# Computed mutations in a helical minibinder against a DUF1579 domain-containing protein

## The starting pose

The target is a DUF1579 domain-containing protein from Sandarakinorhabdus, and the binder is a 91-residue helical minibinder. Every structure and every outcome described here is computed, by modelling the complex and judging its interface; nothing is measured.

Target sequence: MSLAVLLAAASIPSLALPPPSPLNGLAGCWRVTGTVEGKPTTAIARGSRRLGGHYLLFELHGLNPKDPYDAAIIMAEAGPGQLTAWWMDSFGGPGSAAGKGGVVGAGFLISYDYGSAVFINRFTPQGQGWRWQIDARPTGKPATAFARYTLSPGRCGPGFSVF

Starting design: MALTDEEQEVMARKLRAAAERYRDDDDVDDFIKEVATLALRLSISLGDSQKSARDAAEEIRERAKKATTREEAERHLDELEELIEEVRRER

Predicted complex (target, then binder):
């Protein structure tokens, strides 16, 4: 085998482009509409790459002026088709959880582990945005719906931050 | 895993805060959402040794979601507060 053939063989496997990360599709500003516990809910969200582009920060600001819910969800690729995440929100430290998941079709799923329950988050591309479903699954019991959202392109406004 | 004293205090404060935030609000849906969410969080914080309390929290959650008046939602908030107190007493 000539040196040129060996070099070509070593180069050919690395010429394939990695599949695009579905997390990149969360970048930008979103109007969030849907339900939590079956009740109408609206929010504004922003996805942005942070920490040298290694993480996607997804910020969610609920629009109830008497009790705006804020969340900061950090997500990252953790290997081929694999995702890791951390959920933080205005419930405080007891509301935080680590998440793991992966690519599913053109979207992704991340499950957040609270010990005696898992919150299963599914993101599916829909139109120019996303469908976002959250189910709560207590250990040993069936999952039940917690939240159902549609993300459509929107605006964040100046100075948007949940921090 | 059982609620710690700190977690019980956090839950009680959030229940009271919800009642105060929505006292004069015409939008009872937000109050119901908060009560149902807190009931869910209580149920998932209770382990197998607290199955009776966990089932009670799940029942309160489902009834709260069906509430149509502020008075009904306030009753369910009171039920949650009593359930947290019951869990503490059973230790």
């Amino acid at each position: 085998m000539s040196l040129a053939v060996l070099l070509a063989a070593a180069s050919i496997p690395s010429l394939a482009l990695p599949p695009p990360s579905p997390l990149n599709g969360l970048a930008g500003c979103w109007r969030v509409t849907g339900t939590v516990e079956g009740k109408p809910t609206t929010a504004i969200a922003r996805g942005s790459r942070r920490l040298g582009g290694h993480y996607l920060l997804f910020e969610l600001h609920g629009l109830n002026p008497k009790d705006p819910y804020d969340a900061a969800i950090i997500m990252a690729e953790a290997g081929p088709g694999q995702l890791t995440a951390w959920w933080m929100d205005s419930f405080g430290g007891p509301g935080s959880a680590a998440g793991k998941g992966g690519v599913v079709g053109a979207g992704f799923l991340i499950s957040y582990d609270y010990g005696s329950a898992v919150f299963i988050n599914r993101f599916t591309p829909q139109g120019q945005g996303w469908r976002w479903q959250i189910d709560a699954r207590p250990t040993g019991k069936p999952a039940t719906a917690f939240a159902r959202y549609t993300l459509s392109p929107g605006r964040c406004g100046p100075g948007f931050s949940v921090f | 895993m059982a609620l710690t004293d700190e977690e019980q205090e956090v839950m009680a404060r959030k229940l009271r805060a919800a009642a105060e935030r929505y006292r004069d609000d015409d939008d009872v849906d937000d109050f119901i959402k908060e009560v149902a969410t807190l009931a869910l969080r209580l149920s998932i914080s209770l382990g197998d040794s607290q199955k009776s309390a966990r089932d009670a929290a799940e029942e309160i959650r489902e009834r709260a979601k069906k509430a149509t008046t502020r008075e009904e939602a306030e009753r369910h908030l009171d039920e949650l507060e009593e359930l947290i107190e019951e869990v503490r007493r059973e230790r």

In the starting model, helices 1, 2 and 3 of the binder face the target, and helix 2 carries most of the contacts. Its Leu38 and Arg41, with Lys14 of helix 1, lie against target Phe91. Leu40 and Ile44 reach a greasy patch that includes target Phe119. Toward the other side, binder acids meet target lysines: Asp25 pairs with Lys66 and Asp29 with Lys39. Binder Arg21 pairs with target Asp67. On helix 3, Arg61 holds target Glu37 and the strand at Thr144 and Ala145, while Asp55 and Glu58 pair with target Lys141.

Each variant below is compared with the parent, the best design up to that point.

## Around Phe91

The first variant carries K14F, Y22W, R41Y and S45H, and the calculation disfavors it. In the parent, Lys14 and Arg41 both lie on target Phe91, Tyr22 hydrogen-bonds to target Asn64, and Ser45 only grazes target Ser116. The mutated complex has no trustworthy predicted placement, so its new contacts cannot be read. Two positive charges are lost beside Phe91, which may matter, but four mutations together leave the cause open. The parent stays.

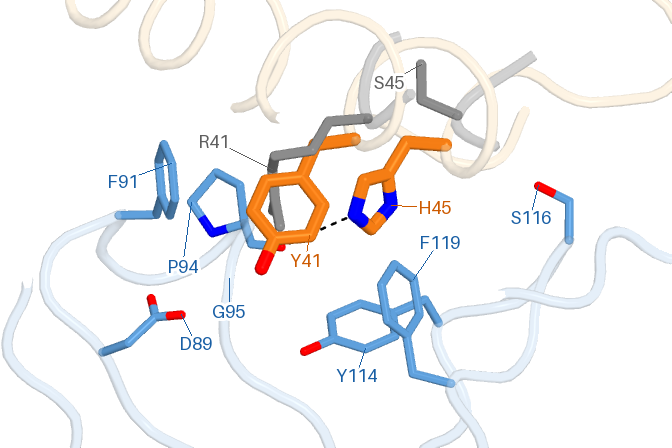
R41Y and S45H near target Asp89, Phe91 and Ser116, with the old side chains gray, the new ones orange and the target residues blue. In every panel, a dashed line is a polar contact in that particular model; some don't hold up in repeat predictions, and the text doesn't count them.

K14N comes with H76Y in the next variant, which is also disfavored by the calculation. Lys14 packs against target Phe91 from helix 1, whereas His76, on helix 4, has no lasting contact with the target. Again the model does not settle on a dependable pose. Asparagine is shorter than lysine and uncharged, so it probably covers Phe91 less well, though H76Y is not separated from it. The parent is unchanged.

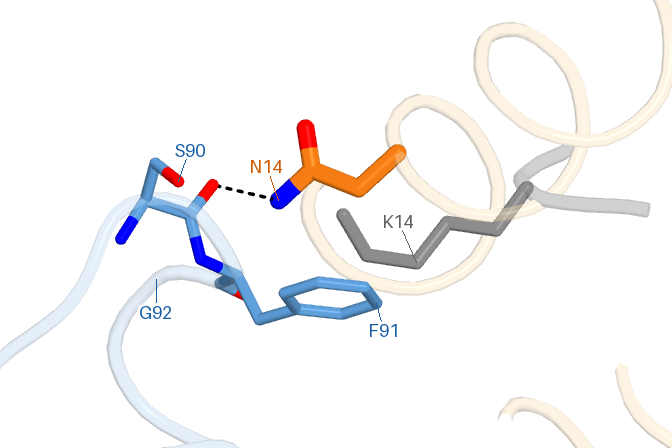
K14N beside target Ser90, Phe91 and Gly92.

## The charged side, from Lys66 to Lys39

D25T is a single mutation, and it is disfavored. Asp25, near the start of helix 2, packs on target Lys66 and forms a salt bridge with it. Threonine has no charge to offer that lysine, which is the likely cost; the prediction gives no reliable pose to show what replaces the contact. Asp25 is kept.

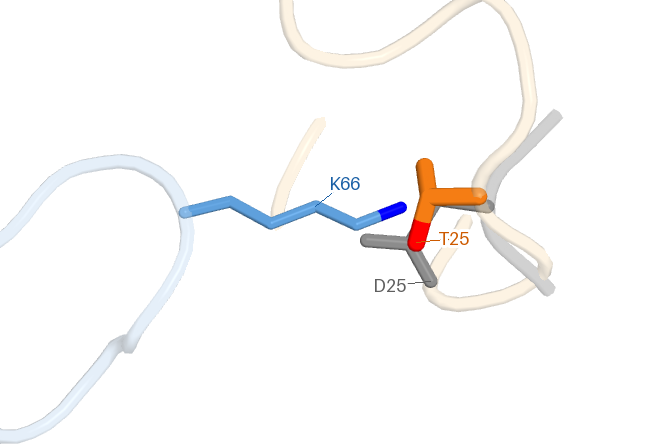
D25T beside target Lys66, laid onto the earlier design's pose.

K33Y and E34D, neighbors on helix 2, make up a variant that the calculation disfavors. Lys33 packs on target Val36 and Lys39 and hydrogen-bonds to target Thr41. Glu34 sits near target Asp67, a pairing of like charges that aspartate would not relieve. Tyrosine gives up the positive charge at position 33, a plausible loss, but the pose is too uncertain to check and the two mutations are not separated. The parent carries on.

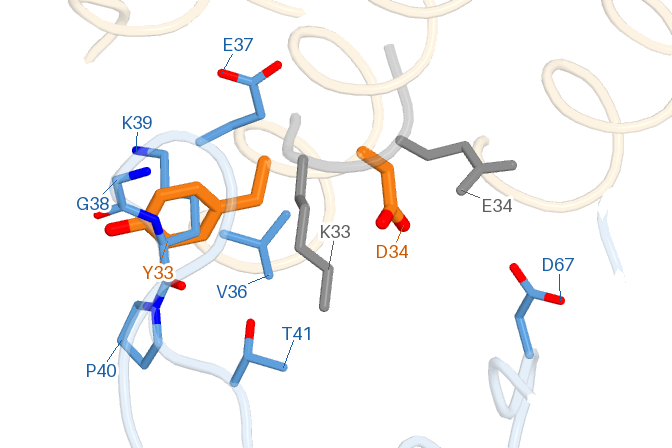
K33Y and E34D near target Val36, Lys39, Thr41 and Asp67, laid onto the earlier design's pose.

## The greasy center and its charged rim

M11L, alone on helix 1, is strongly favored by the calculation. Methionine at this position scarcely meets target Phe91; leucine packs against it. Leucine's compact, branched side chain probably suits the aromatic surface better. M11L enters the parent.

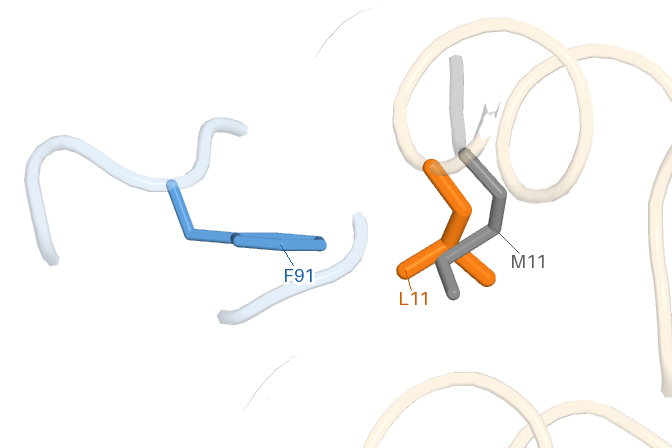
M11L beside target Phe91.

The next variant combines A36N, L40A, R41E and D55E, and is strongly disfavored. In the parent, Ala36 packs on target Glu37, Leu40 fills a pocket between target Phe119, Ala136 and Phe146, and Asp55 pairs with target Lys141. Arg41 now bridges to target Asp89 as well as covering Phe91. No confident placement emerges for the mutant. Alanine offers less greasy surface than leucine, and glutamate would set a negative charge near Asp89; either could hurt, and neither is isolated. The parent is kept.

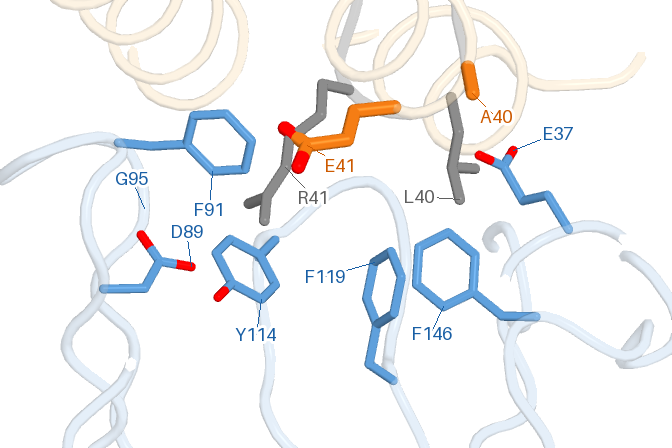
L40A and R41E near target Asp89, Phe91, Phe119 and Phe146.

With Y22A, A36V, L46I and E58K together, the calculation strongly disfavors the result. Tyr22 hydrogen-bonds to target Asn64 and packs on Lys66; Ala36 touches Glu37; Leu46 hydrogen-bonds to Ser116 through its own backbone; Glu58 pairs with Lys141 and also packs on Pro138. The predicted complex is not well defined. E58K would put lysine against lysine, a likely source of repulsion, though the share of each mutation is unknown. All four are dropped.

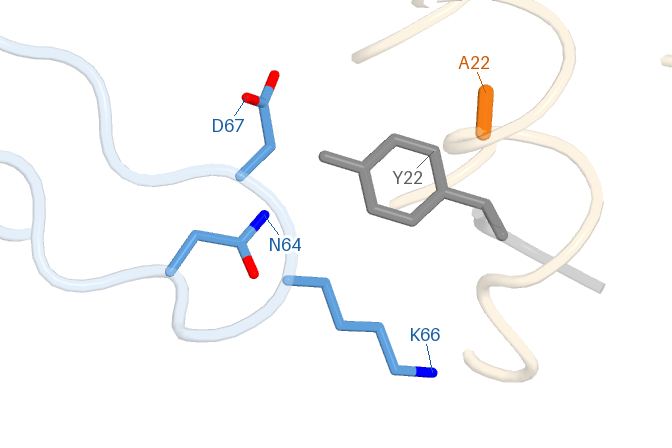
Y22A near target Asn64, Lys66 and Asp67, laid onto the earlier design's pose.

## From Pro94 to the Phe146 strand

E7Q, K33R, T37V and R54A are made together, and the calculation favors them. On helix 2, Arg33 keeps the packing on target Val36 and Lys39 and exchanges the hydrogen bond to Thr41 for one to the backbone of Pro40. Val37 still packs on target Phe146, as threonine did. Gln7 loses Glu7's steady contact with Pro94, and Ala54 loses a marginal one with Ser116. Elsewhere, Asp30 gains a hydrogen bond to Asn64, while Arg21, Ile44 and Leu46 each lose a contact. A nonpolar valine plausibly suits Phe146, but the gain belongs to the set. All four join the parent.

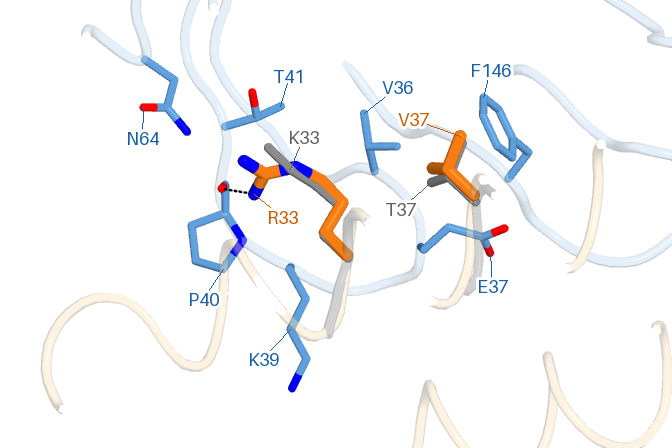
K33R and T37V near target Val36, Lys39, Pro40, Thr41 and Phe146.

R21M and R61F give a variant that is strongly disfavored. Arg21 packs on target Asp67 and pairs with it. Arg61, on helix 3, bridges to Glu37 and hydrogen-bonds to Thr144 and to the backbone of Ala145. Both replacements are uncharged and face target acids, so lost charge pairing is the probable reason, although the model yields no firm pose and does not say which loss weighs more. Both arginines stay.

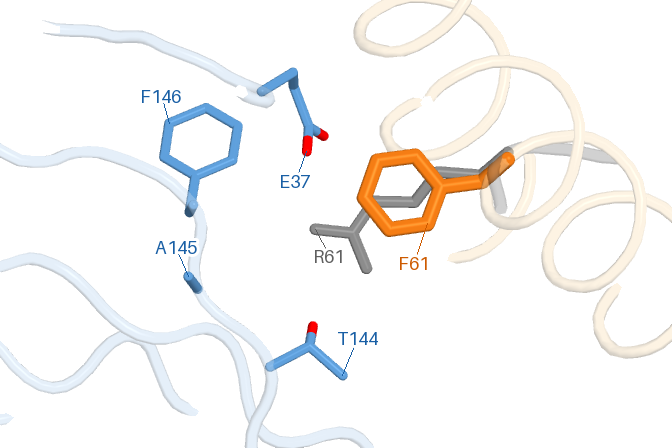
R61F near target Glu37, Thr144, Ala145 and Phe146, laid onto the earlier design's pose.

D27E, D30S, R33F and R41P all fall on helix 2, and the calculation strongly disfavors the combination. Asp27 pairs with target Lys66, Asp30 hydrogen-bonds to Asn64, Arg33 covers Val36 and Lys39, and Arg41 joins Asp89 and Phe91. The predicted placement is unreliable. Proline commonly disturbs a helix, so R41P is a natural suspect, but no more than that. The parent stands.

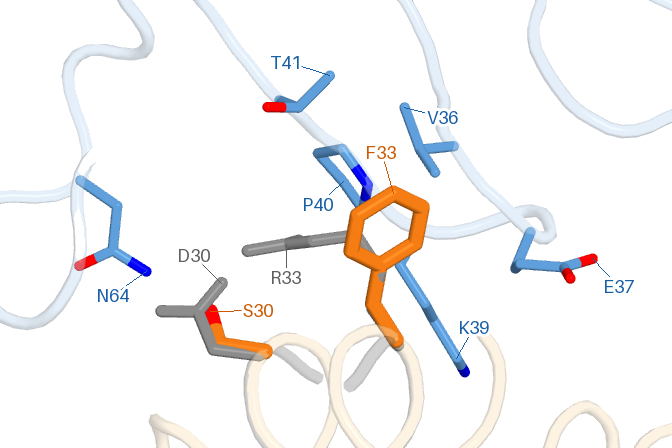
R33F and D30S near target Val36, Lys39, Pro40 and Asn64, laid onto the earlier design's pose.

Another set, R41F, G47H, D55W and R61H, is strongly disfavored as well. It touches the Asp89 and Phe91 contact of Arg41, the Lys141 salt bridge of Asp55 and the Glu37 and Thr144 contacts of Arg61; Gly47, in a loop, only brushes Ser116. No settled pose is predicted. Phenylalanine and tryptophan cannot replace the charges they displace, which may explain part of the loss. None of the four is carried forward.

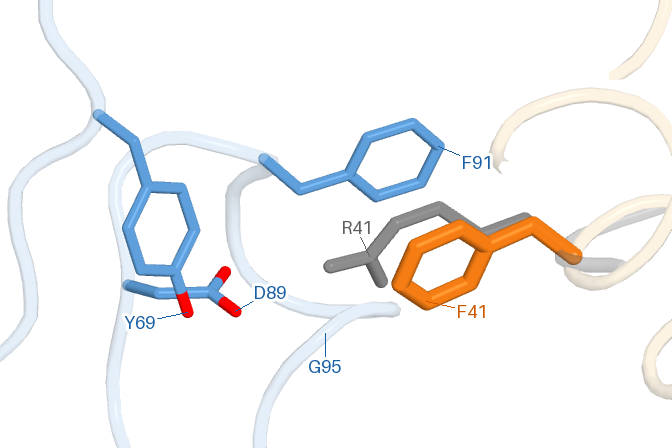
R41F near target Tyr69, Asp89, Phe91 and Gly95, laid onto the earlier design's pose.

R21M, L40F, D55L and R61K are tested together and prove strongly disfavored. Leu40 packs on target Phe119 and Phe146, where phenylalanine is bulkier. R21M and D55L remove charges that pair with Asp67 and Lys141, a likely cost, while R61K keeps its positive charge. With no dependable pose, the blame cannot be divided. The parent remains.

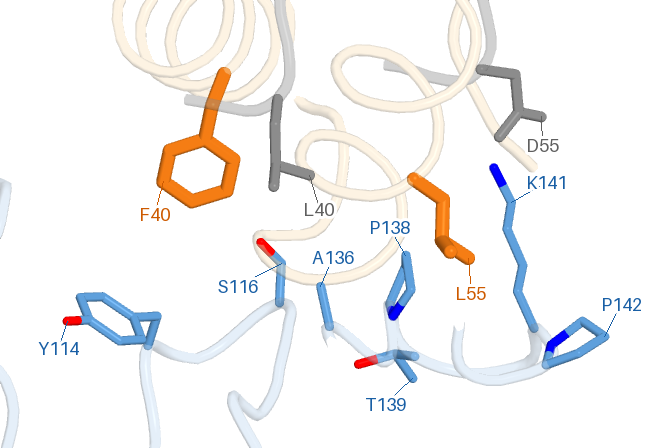
L40F and D55L near target Ala136, Pro138 and Lys141, laid onto the earlier design's pose.

## Away from the target, and beside Asn64

F31L and D78S, on helices 2 and 4, are favored by the calculation. Neither position has a steady target contact before or after. The one change noted is that Arg21 regains its packing on target Lys66, which does not really explain the result. Both mutations enter the parent.

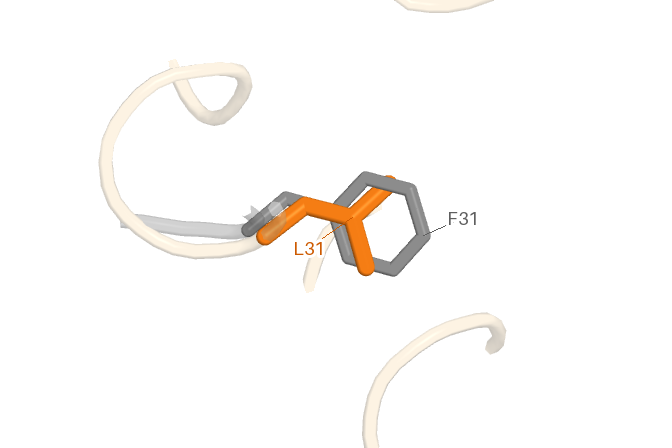
F31L on helix 2, with no target residue close enough to be drawn.

D30S, made alone, is disfavored. Serine keeps the hydrogen bond to target Asn64, so that contact is not the explanation. Around it, Asp25 gains a salt bridge with Lys66 as Asp27 loses one, and Arg21 trades packing on Asp67 for a hydrogen bond to the backbone of Lys66. One less negative charge near Lys66 may be part of the cost, but the contacts leave this unsettled. Asp30 stays.

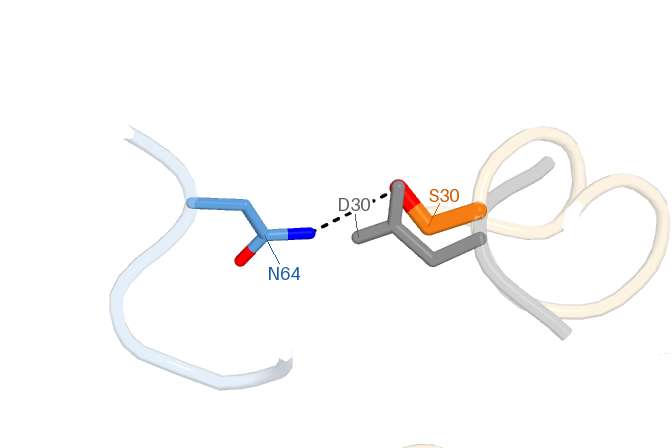
D30S beside target Asn64.

D29Q, R33G, I44V and A67P form a strongly disfavored variant. Asp29 pairs with target Lys39, Arg33 packs across Val36 and Lys39, and Ile44 packs on Ala117 and Phe119 while its backbone bonds to Ser116. Ala67, in a loop, barely reaches Lys39. The model finds no convincing pose. Glycine has no side chain to cover Val36 and Lys39, a probable weakness among several possible ones. The parent is unchanged.

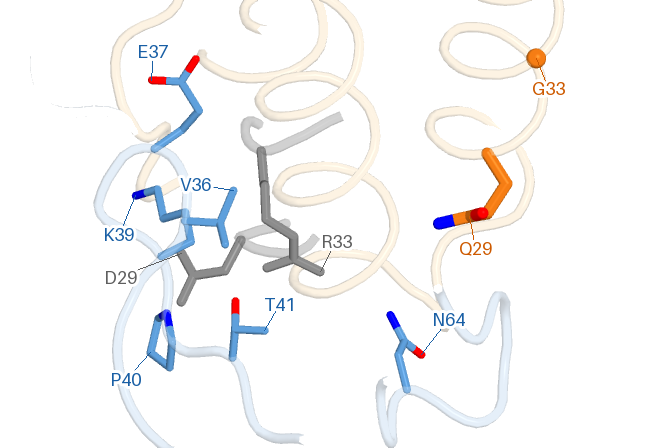
R33G and D29Q near target Val36, Lys39, Pro40 and Thr41, laid onto the earlier design's pose.

K65L, a single mutation on helix 3, is strongly disfavored. Lys65 packs on target Glu37 and forms a salt bridge with it; leucine still packs there but cannot pair with the acid. Nearby Arg61 also loses its hydrogen bonds to Thr144 and the Ala145 backbone. The missing positive charge is the likely root. Lys65 is kept.

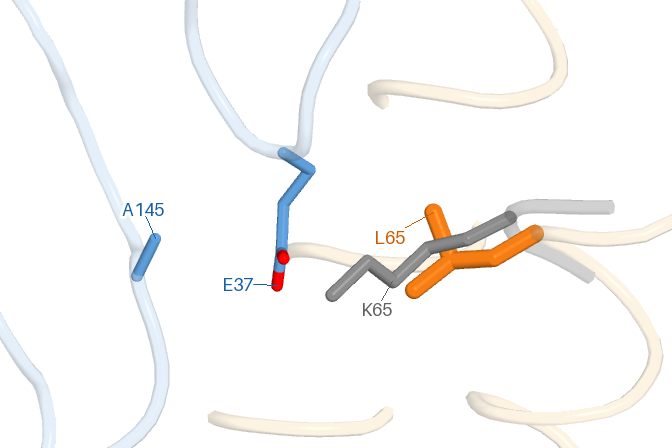
K65L near target Glu37 and Ala145.

D30S returns, now with E34V, and the calculation is neutral: the pair is neither favored nor disfavored. Ser30 holds its bond to Asn64, and Val34 packs on target Asp67, where glutamate was an unfavorable like charge. Arg33 gains a salt bridge with Asp67 as Arg21 loses its own, and Asp25 replaces Asp27 as a partner for Lys66. Since D30S alone is disfavored, E34V seems to offset its cost, perhaps by removing the repulsion. The parent is not replaced.

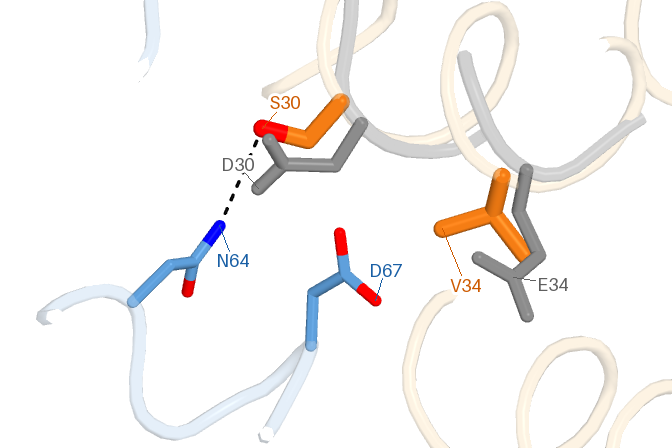
D30S and E34V near target Asn64 and Asp67.

## The best design and what this target wants

The overall best design carries E7Q, M11L, F31L, K33R, T37V, R54A and D78S, and is strongly favored over the starting design by the calculation.

Best design: MALTDEQQEVLARKLRAAAERYRDDDDVDDLIREVAVLALRLSISLGDSQKSAADAAEEIRERAKKATTREEAERHLSELEELIEEVRRER

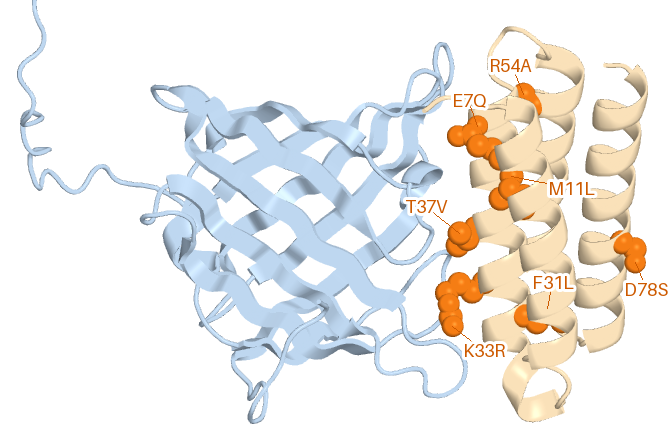
The whole complex of the best design, target pale blue and binder pale orange, with side chains that differ from the start as orange spheres.

The predictions favor a greasy center with a matched charged rim. The clearest lessons come from single mutations: leucine at 11 against target Phe91, and lysine at 65 against Glu37. Asp25 facing Lys66 was supported in the starting design, and Asp30 is supported too, though E34V appears to make its loss tolerable.

Other lessons rest on combined mutations. Leucine at 40, facing Phe119 and Phe146, is replaced by both a smaller and a larger side chain without success. Arginine at 41, by Asp89 and Phe91, and at 61, by Glu37 and Thr144, fails to yield to any substitute tried, even lysine at 61. Position 33 seems to want a long, positive side chain over Val36 and Lys39, and acids at 29 and 55 suit Lys39 and Lys141. Valine at 37 is compatible with Phe146.

What to avoid, on this evidence, is removing charges that face an opposite charge, placing like charges together, as E58K would at Lys141, and trading the arginines of helices 2 and 3 for aromatics. Residues away from the target can matter as well, as F31L with D78S suggests, for reasons the contacts do not show.